# An antibody Fv against a DUF2007 domain

The binder covers a surface where the target's strands lie beside its helices and short loops, mixing exposed backbone, nonpolar side chains and charges of both signs. The target is a DUF2007 domain-containing protein from a Bacillota bacterium, and the binder is an antibody Fv. All structures and changes in binding described here are predicted, not measured.

Target sequence: MRDNRKDELVTLIEVDTLVRADLIRSILQGSGIPSYIPDEGFGSAYGGVFGLKIKVRREDLAKAREVLEGKS

Starting binder: VH: QVQLLESGAELARPGASVKLSCKASGYTFTLFTMQWVRQRPGQGLEWIGAIAPESGGTRYSQKFKGKATLTADTSSSTASMQLSSLASEDSAVYYCARFIGVLGYWGQGTSVTVSS VL: DIQMTQSPSSLSASLGGKVTITCKANQDISSYLAWYQHKPGKGPRLLIYYADQLESGISSRFSGSGSGRDYSFSISNLEPEDAATYYCLQHYSEPPTFGGGTKLEIK

Co-folded model of the target and the binder:
């Protein structure tokens, strides 16, 4: 049975530095897309090599991907 | 327009090494990880590893540790994979792919043939 | 590693028909699942991501559904160019792993 968490946070992208995270979040913010970096992801996820997970709400994932592809 | 242009076909002897390249254009190379996948003849797809181009940080599938070495050159926007100690089971098509939430854009593939 | 069991391994279908392909994970992957079309000589093409999201530029004849461990992918109104091998991919945990593939023939 699937939980009804339609606006749960999903990982959009992992980045390896805070500078890069700030750039991605700035791009998303400029398009009106809220983004989040969870505390538990700091220095741990993907074995700590990439370090930082940037998450968005599930409903924003498609728009967020389009924005990053258009800005990339 | 995004492009991932992979290097040309390789023919190698057992025990040799080859270096495959993936030149990115049309996007900011350092913003996203580059990942590598292979397909052996008649087989499915296997993930090899990933590199964060700016830091050089890497992740490898356990199967490919010691076999594959990933590097990136940010000045040329090129990701590379070296395959060492080649054996017949390393004959495959090797793909690079850009990750933005998913592996969404892929190169055309590089064929590696290892023959005695 | 998360194992993905993809079914069927091959199938034939008629123009204008519909096919459904399934992938089952051996643990919950929370919809971190994508579907790809792969034709010889080309890189895989992303069709569906996050289980049910249609990639930009992809025909709405392709659809995905599922959650937890069980996922489905469908192609409606089959066209000749749909002949290809299709793969699912989970990227919930490292290493990302693919299903075994489904070779679709159009007869």
């Amino acid at each position: 049975m699937r939980d009804n968490r339609k606006d749960e946070l999903v990982t959009l992208i992992e980045v390896d530095t805070l500078v890069r995270a700030d750039l991605i979040r700035s791009i998303l913010q400029g398009s009106g897309i809220p983004s989040y970096i969870p505390d538990e992801g700091f220095g741990s996820a993907y074995g700590g090599v990439f370090g930082l997970k940037i998450k968005v709400r599930r409903e924003d994932l498609a728009k967020a991907r389009e924005v990053l592809e258009g800005k990339s | 327009q995004v492009q991932l242009l992979e290097s040309g076909a390789e023919l190698a002897r057992p025990g040799a090494s080859v270096k495959l390249s993936c030149k990115a254009s049309g996007y900011t190379f350092t913003l996203f990880t580059m990942q590598w996948v292979r397909q052996r003849p008649g087989q499915g797809l296997e993930w090899i590893g990933a590199i964060a181009p700016e830091s050089g940080g890497t992740r490898y599938s356990q199967k490919f540790k010691g076999k594959a070495t990933l590097t990136a050159d940010t000045s040329s926007s090129t990701a590379s994979m070296q395959l060492s100690s080649l054996a017949s089971e390393d004959s495959a098509v090797y793909y690079c792919a850009r990750f933005i939430g998913v592996l969404g854009y892929w190169g055309q593939g590089t064929s590696v043939t290892v023959s005695s | 590693d998360i194992q993905m069991t993809q079914s069927p391994s091959s199938l034939s279908a008629s123009l204008g028909g519909k096919v459904t392909i399934t992938c089952k994970a051996n643990q919950d992957i929370s919809s971190y699942l994508a579907w790809y079309q792969h034709k010889p000589g080309k890189g895989p093409r992303l069709l569906i991501y996050y289980a049910d999201q249609l990639e930009s530029g992809i025909s709405s004849r392709f659809s995905g559904s599922g959650s937890g461990r069980d996922y489905s992918f469908s192609i409606s109104n089959l066209e000749p160019e749909d002949a290809a091998t299709y793969y699912c991919l989970q990227h919930y945990s490292e290493p990302p792993t693919f299903g075994g593939g489904t070779k679709l023939e159009i007869k």

Numbering runs sequentially along each chain. Binder residues are marked heavy or light, and all others belong to the target. Each design is compared with the parent sequence, the best found up to that point.

## The heavy loops and the target's helices

Problem: Does heavy I100→N make this a better binder in the predictions?

Solution: No, a worse one. In CDR-H3, heavy I100 packs against L68 and makes a backbone hydrogen bond to R65. The variant has no reliable pose, but polar asparagine is probably a poor partner for leucine.

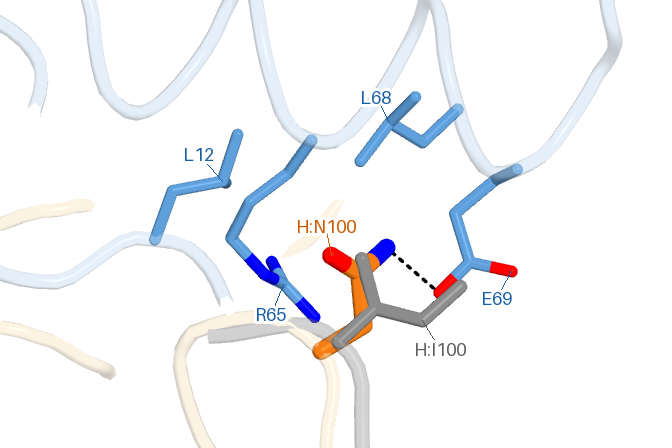
Heavy I100→N near L12, R65, L68 and E69, with the old side chain gray, the new one orange and the target's residues blue. In every panel, a dashed line is a polar contact in that particular model; some don't hold up in repeat predictions, and the text doesn't count them.

Problem: Is the heavy L31→I/heavy T58→V/light E94→G variant predicted to bind more strongly?

Solution: No, it appears to bind more weakly. In the parent sequence, heavy L31 rests on I24, heavy T58 grazes V49 and light E94 has no lasting contact. The variant cannot be placed confidently, and no single edit can be blamed.

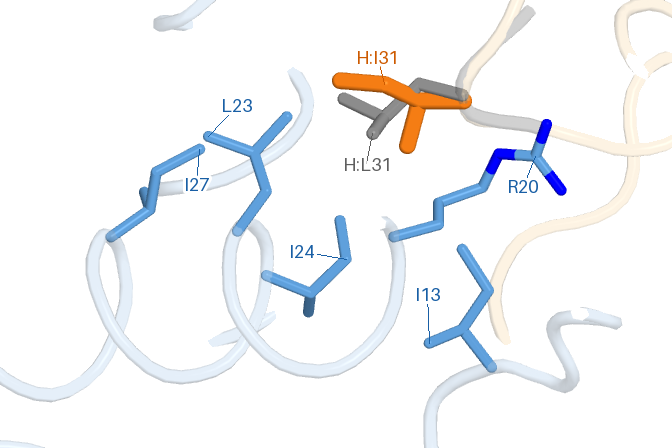
Heavy L31→I near I13, R20, L23, I24 and I27.

Problem: Is heavy L31→I/heavy E54→D/light E94→S predicted to be a stronger or weaker binder than the parent sequence?

Solution: Weaker, again with an uncertain pose. Heavy E54 forms a salt bridge with R20, which the shorter aspartate may struggle to reach. Isoleucine's early branch may also fit poorly against I24, though neither edit is tested alone.

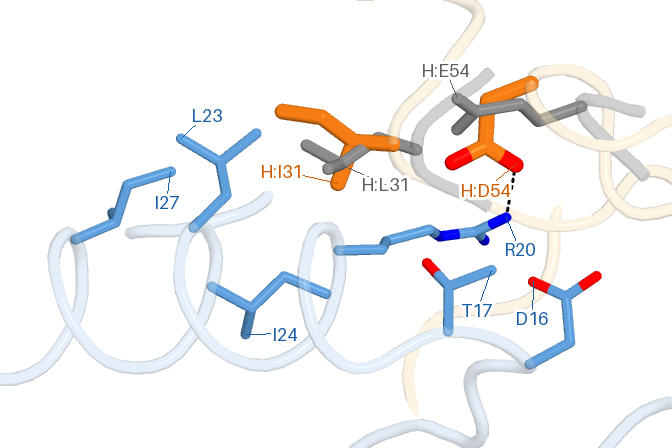
Heavy L31→I/heavy E54→D near D16, R20 and I24.

## The strand and its adjoining loop

Problem: Choose one label for the predicted effect of heavy A52→R/light Y32→M: beneficial, detrimental or neutral.

Solution: Beneficial, and both edits enter the parent sequence. In CDR-H2, heavy A52 packs on D16 and F50, whereas arginine packs on E14, D16 and G51 and forms salt bridges with the acids. Light position 32 gives up its hydrogen bond to the T11 backbone and only brushes V10.

The pose shifts: heavy T33, heavy A50 and heavy R59 leave F50, and heavy T33 meets E14. Charge pairing plausibly outweighs the lost packing, although the edits are not separated.

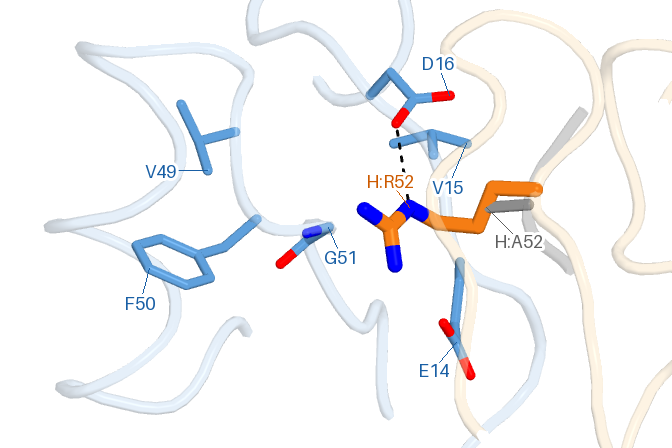
Heavy A52→R near E14, D16, F50 and G51, with the old binder laid onto the new pose.

Problem: For predicted binding, is heavy G101→S an upgrade or a downgrade?

Solution: A downgrade. Heavy G101, in CDR-H3, hydrogen-bonds to L12 backbone to backbone. Serine keeps that bond and adds packing on L61, while heavy I100 gains contact with L12. These additions do not explain the decline, but a side chain may crowd such a close approach.

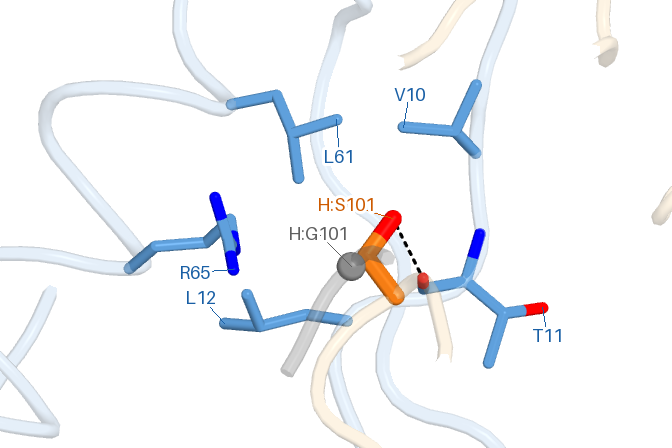
Heavy G101→S near T11, L12, L61 and R65.

## The helical face and the loops around it

Problem: Quick question: does light Y49→N/light Y50→H/light E55→P improve predicted binding?

Solution: No, it is far worse, with no dependable pose. Light Y49, a framework residue, lies across L61, A62 and R65. In CDR-L2, light Y50 packs on R58 and light E55 pairs with R65. Shrinking the tyrosines and removing the acid together probably strips away much of the hold on this helix.

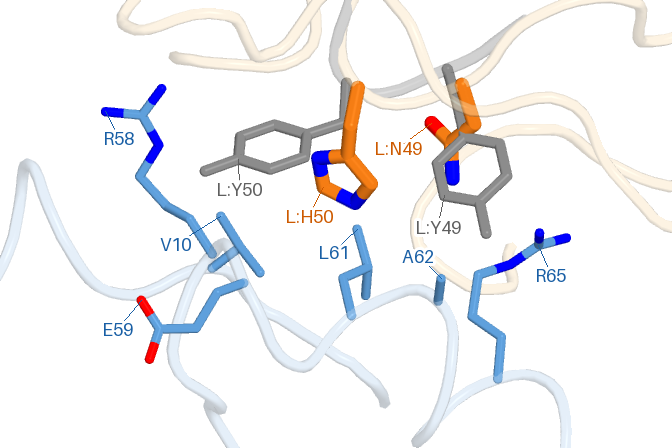
Light Y49→N/light Y50→H near R58, L61, A62 and R65, with the variant laid onto the earlier pose.

Problem: Does heavy F99→I make the modelled binder better?

Solution: No, much worse. Heavy F99 packs on T11 in the strand, and the variant has no convincing pose. Isoleucine is also nonpolar, so the ring's size or flat shape seems to matter, perhaps in supporting CDR-H3.

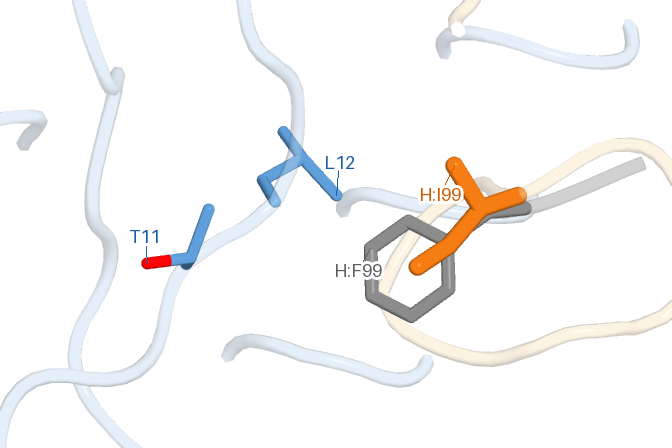
Heavy F99→I near T11 and L12.

Problem: Is the heavy E54→R/light S30→R/light Y50→I variant predicted to bind more strongly?

Solution: Yes, it appears to, and it becomes the parent sequence. Light position 30 in CDR-L1, previously without steady contact, gains a salt bridge with E8 and a backbone hydrogen bond to R58. Light I50 keeps the packing on R58 and adds L61. Nearby, light S31 meets R58 and light Y49 hydrogen-bonds to R65.

Heavy R54 removes a like-charge pairing with D16 but turns the R20 salt bridge into another such pairing. Heavy T30 and heavy L31 lose R20, and heavy S55 loses a backbone bond to D16. The light-chain gains may carry the result, but no edit is isolated.

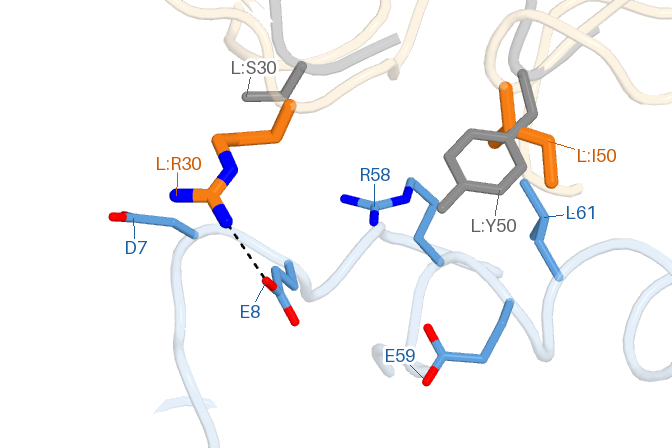
Light S30→R/light Y50→I near D7, E8, R58 and L61.

## The heavy-chain glycines

Problem: Is heavy G57→S expected to bind more strongly or more weakly than the parent sequence?

Solution: Far more weakly. Neither residue steadily touches the target, and only a like-charge approach between heavy R59 and K53 disappears, so contacts offer no explanation. CDR-H2 may need a backbone shape that glycine adopts most easily.

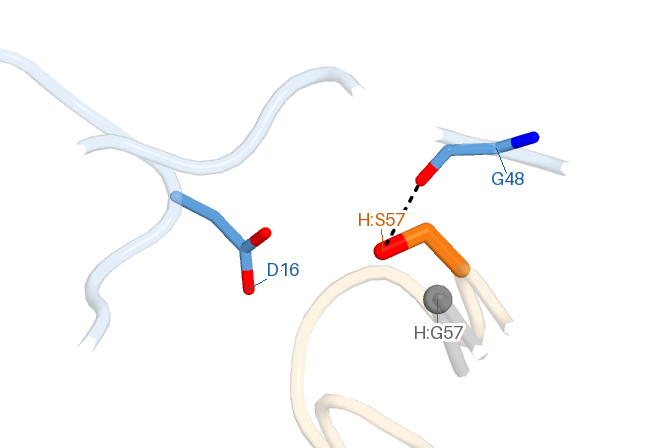
Heavy G57→S near D16 and G48.

Problem: On the present parent sequence, is heavy G101→S predicted to be beneficial, detrimental or neutral?

Solution: Strongly detrimental. Glycine still bonds to the L12 backbone, while the serine variant now lacks a trustworthy pose. A decline on both backgrounds supports the idea that there is little room here.

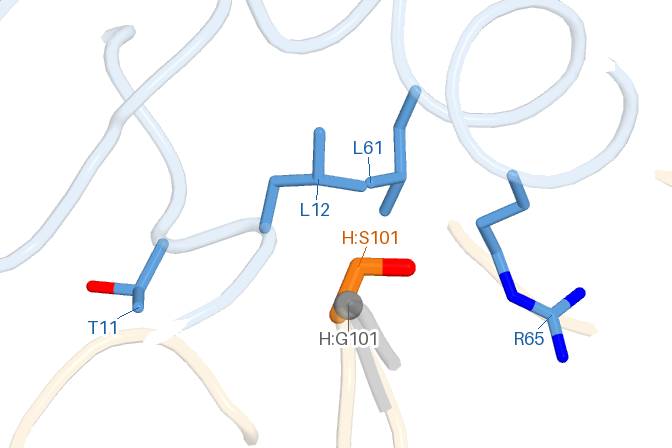
Heavy G101→S near T11, L12, L61 and R65, with the variant laid onto the earlier pose.

## Charges and packing along the helix

Problem: For predicted binding, is light Q53→E an upgrade or a downgrade?

Solution: An upgrade, and it is carried forward. This CDR-L2 position packs on A62 before and after, so direct contacts do not account for the gain. A negative charge may suit a helix bearing R58 and R65 even without a salt bridge.

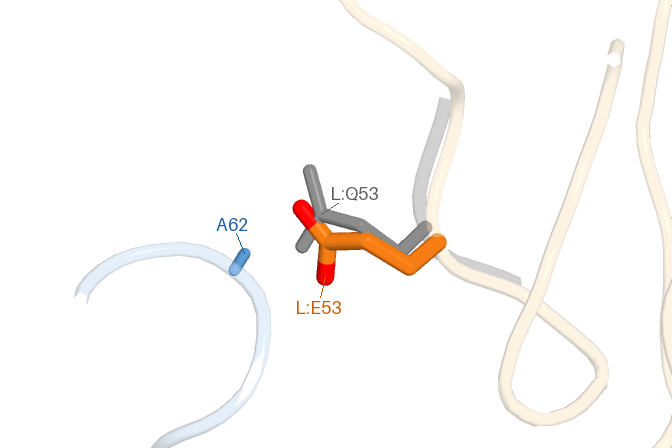
Light Q53→E beside A62.

Problem: Quick question: does heavy R98→Y/heavy G101→A raise predicted binding?

Solution: No, it falls sharply. The salt bridge from heavy R98 to E69 becomes a hydrogen bond from tyrosine. Alanine keeps the L12 backbone bond and packs on L61 and R65, but heavy F99 leaves T11 and light R30 loses its bond to R58. Lost charge pairing and crowding could both contribute.

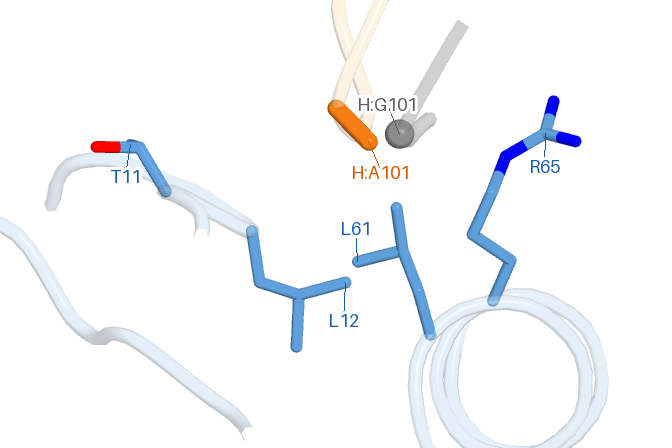
Heavy G101→A near T11, L12, L61 and R65.

## The aspartate loop and the helical face

Problem: Does heavy S55→G/light S31→Y/light Y49→D make a better binder in the model?

Solution: No, a far worse one. Glycine drops the hydrogen bond and packing that heavy S55 has with D16, and heavy R52 loses its D16 salt bridge. Light position 31 switches from R58 to R5. Light D49 pairs with R65 but abandons the tyrosine's broad packing, and the new salt bridge apparently cannot offset these combined losses.

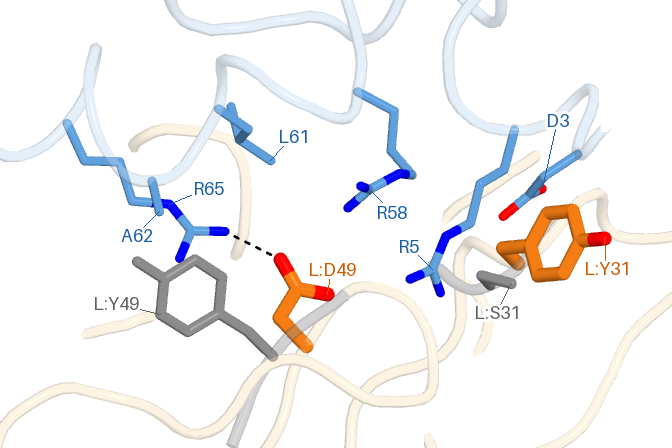
Light S31→Y/light Y49→D near R5, R58, L61, A62 and R65.

Problem: Is the heavy F32→L/heavy S55→T variant predicted to bind more strongly?

Solution: No, it appears weaker. Threonine preserves serine's contacts with D16. In CDR-H1, heavy F32 spans I13 and L68, whereas leucine reaches only I13. That shorter reach is the likelier cause, though a cost from threonine cannot be excluded.

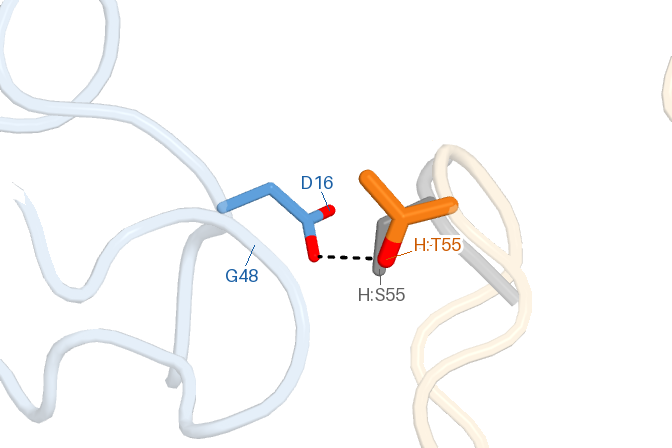
Heavy S55→T near D16 and G48.

Problem: Is heavy T30→S/heavy R54→N/light Y49→N a stronger or weaker predicted binder than the parent sequence?

Solution: Much weaker. Heavy S30 and heavy N54 hydrogen-bond to R20, and the like-charge pairing there disappears. However, light N49 only skims L61, giving up the tyrosine's packing and its bond to R65, while light R30 and light S31 lose contacts with R58. The loosened hold on this helix probably dominates.

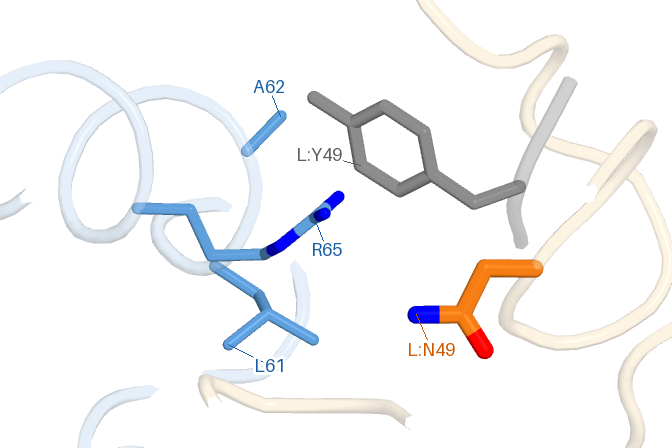
Light Y49→N near L61, A62 and R65.

Problem: Which label fits the prediction for heavy S55→G/light E55→M: beneficial, detrimental or neutral?

Solution: Detrimental, by a wide margin, and the pose is unresolved. The edits remove the hydroxyl of heavy S55, which bonds to D16, and the charge of light E55, which pairs with R65. Either loss could matter.

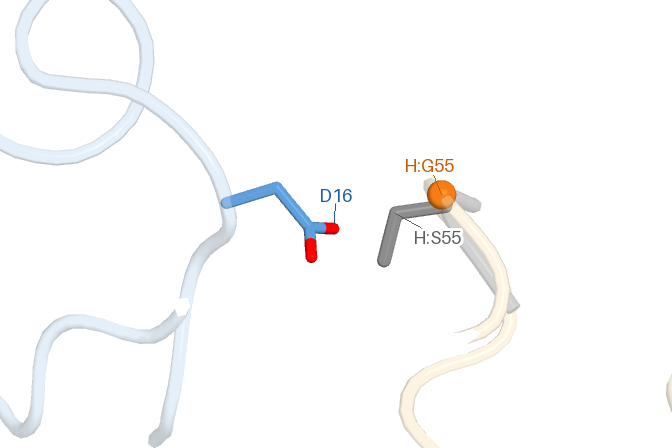
Heavy S55→G beside D16, with the variant laid onto the earlier pose.

## Both flanks of the strand

Problem: Is heavy L31→V/light S31→D/light I50→F an upgrade or a downgrade for computed binding?

Solution: A downgrade. Light D31 forms salt bridges with R2 and R58, and light F50 adds packing on V10 and a backbone bond to R58. Meanwhile, heavy position 31 goes from packing on I13 to glancing contacts, light R30 loses its R58 bond and light Y49 leaves A62. The gains seem not to repay the disturbed fit.

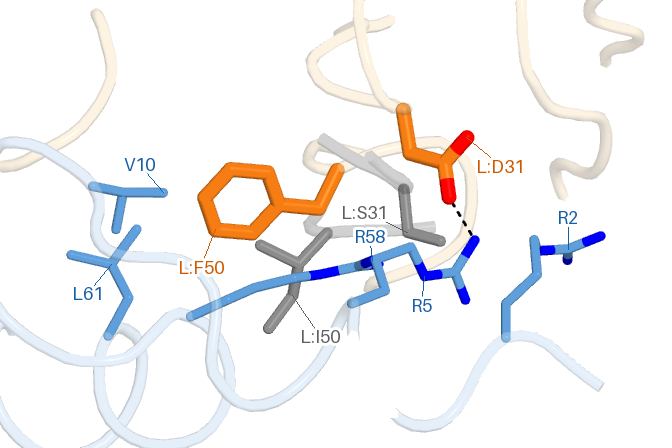
Light S31→D/light I50→F near R2, V10, R58 and L61.

Problem: Quick question: is heavy R98→T/heavy F99→Y expected to bind better?

Solution: No, far worse, and no pose is reliable. Threonine cannot reproduce the salt bridge from heavy R98 to E69. Tyrosine keeps the ring that packs on T11 but adds a hydroxyl that may not fit. Their separate effects are unknown.

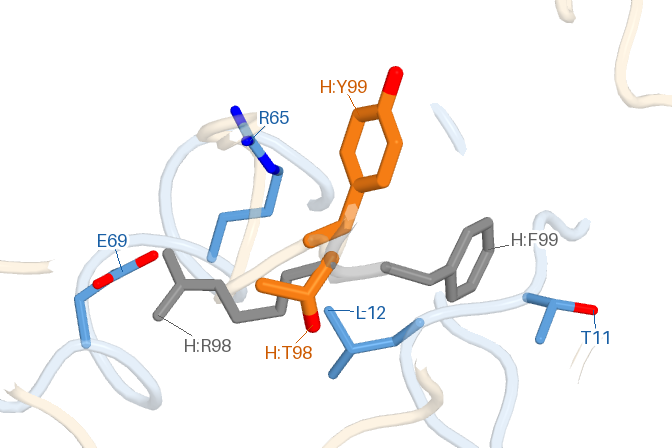
Heavy R98→T/heavy F99→Y near T11, L12, R65 and E69, with the variant laid onto the earlier pose.

## The whole interface

The best design carries heavy A52→R/heavy E54→R/light S30→R/light Y32→M/light Y50→I/light Q53→E. It is predicted to bind far better than the starting binder, with a confidently modelled interface.

Its sequence: VH: QVQLLESGAELARPGASVKLSCKASGYTFTLFTMQWVRQRPGQGLEWIGAIRPRSGGTRYSQKFKGKATLTADTSSSTASMQLSSLASEDSAVYYCARFIGVLGYWGQGTSVTVSS VL: DIQMTQSPSSLSASLGGKVTITCKANQDIRSMLAWYQHKPGKGPRLLIYIADELESGISSRFSGSGSGRDYSFSISNLEPEDAATYYCLQHYSEPPTFGGGTKLEIK

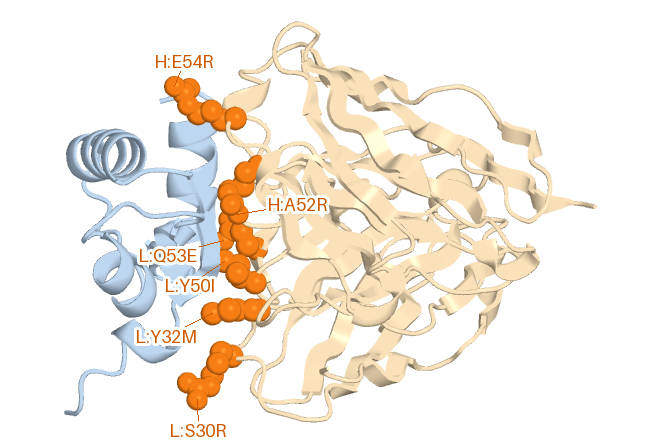
The whole final complex, with the target pale blue, the binder pale orange and side chains that differ from the start as orange spheres.

Along the strand, the predictions favor a close fit: glycine at heavy 101 against the L12 backbone and phenylalanine at heavy 99 on T11. Heavy F32 and heavy I100 supply large nonpolar side chains around I13 and L68.

The acidic sites appear to want arginine, with heavy R52 at E14 and D16, heavy R59 at E14 and heavy R98 at E69. Heavy S55 adds a hydroxyl for D16. Light R30 also belongs to the best design, where it bonds to the D7 backbone and R58.

The helix from R58 to R65 is best served by broad packing from light Y49 and light I50, with acids at light 53 and light 55. Light Q53→E is the only gain traced to a single edit.

The predictions argue against replacing the glycines at heavy 57 and heavy 101, swapping heavy F99 for isoleucine or making heavy I100 polar. Designs that shrink light Y49 or heavy L31 also fare worse, though always alongside other edits. New polar contacts appear to be a poor trade when they displace this packing.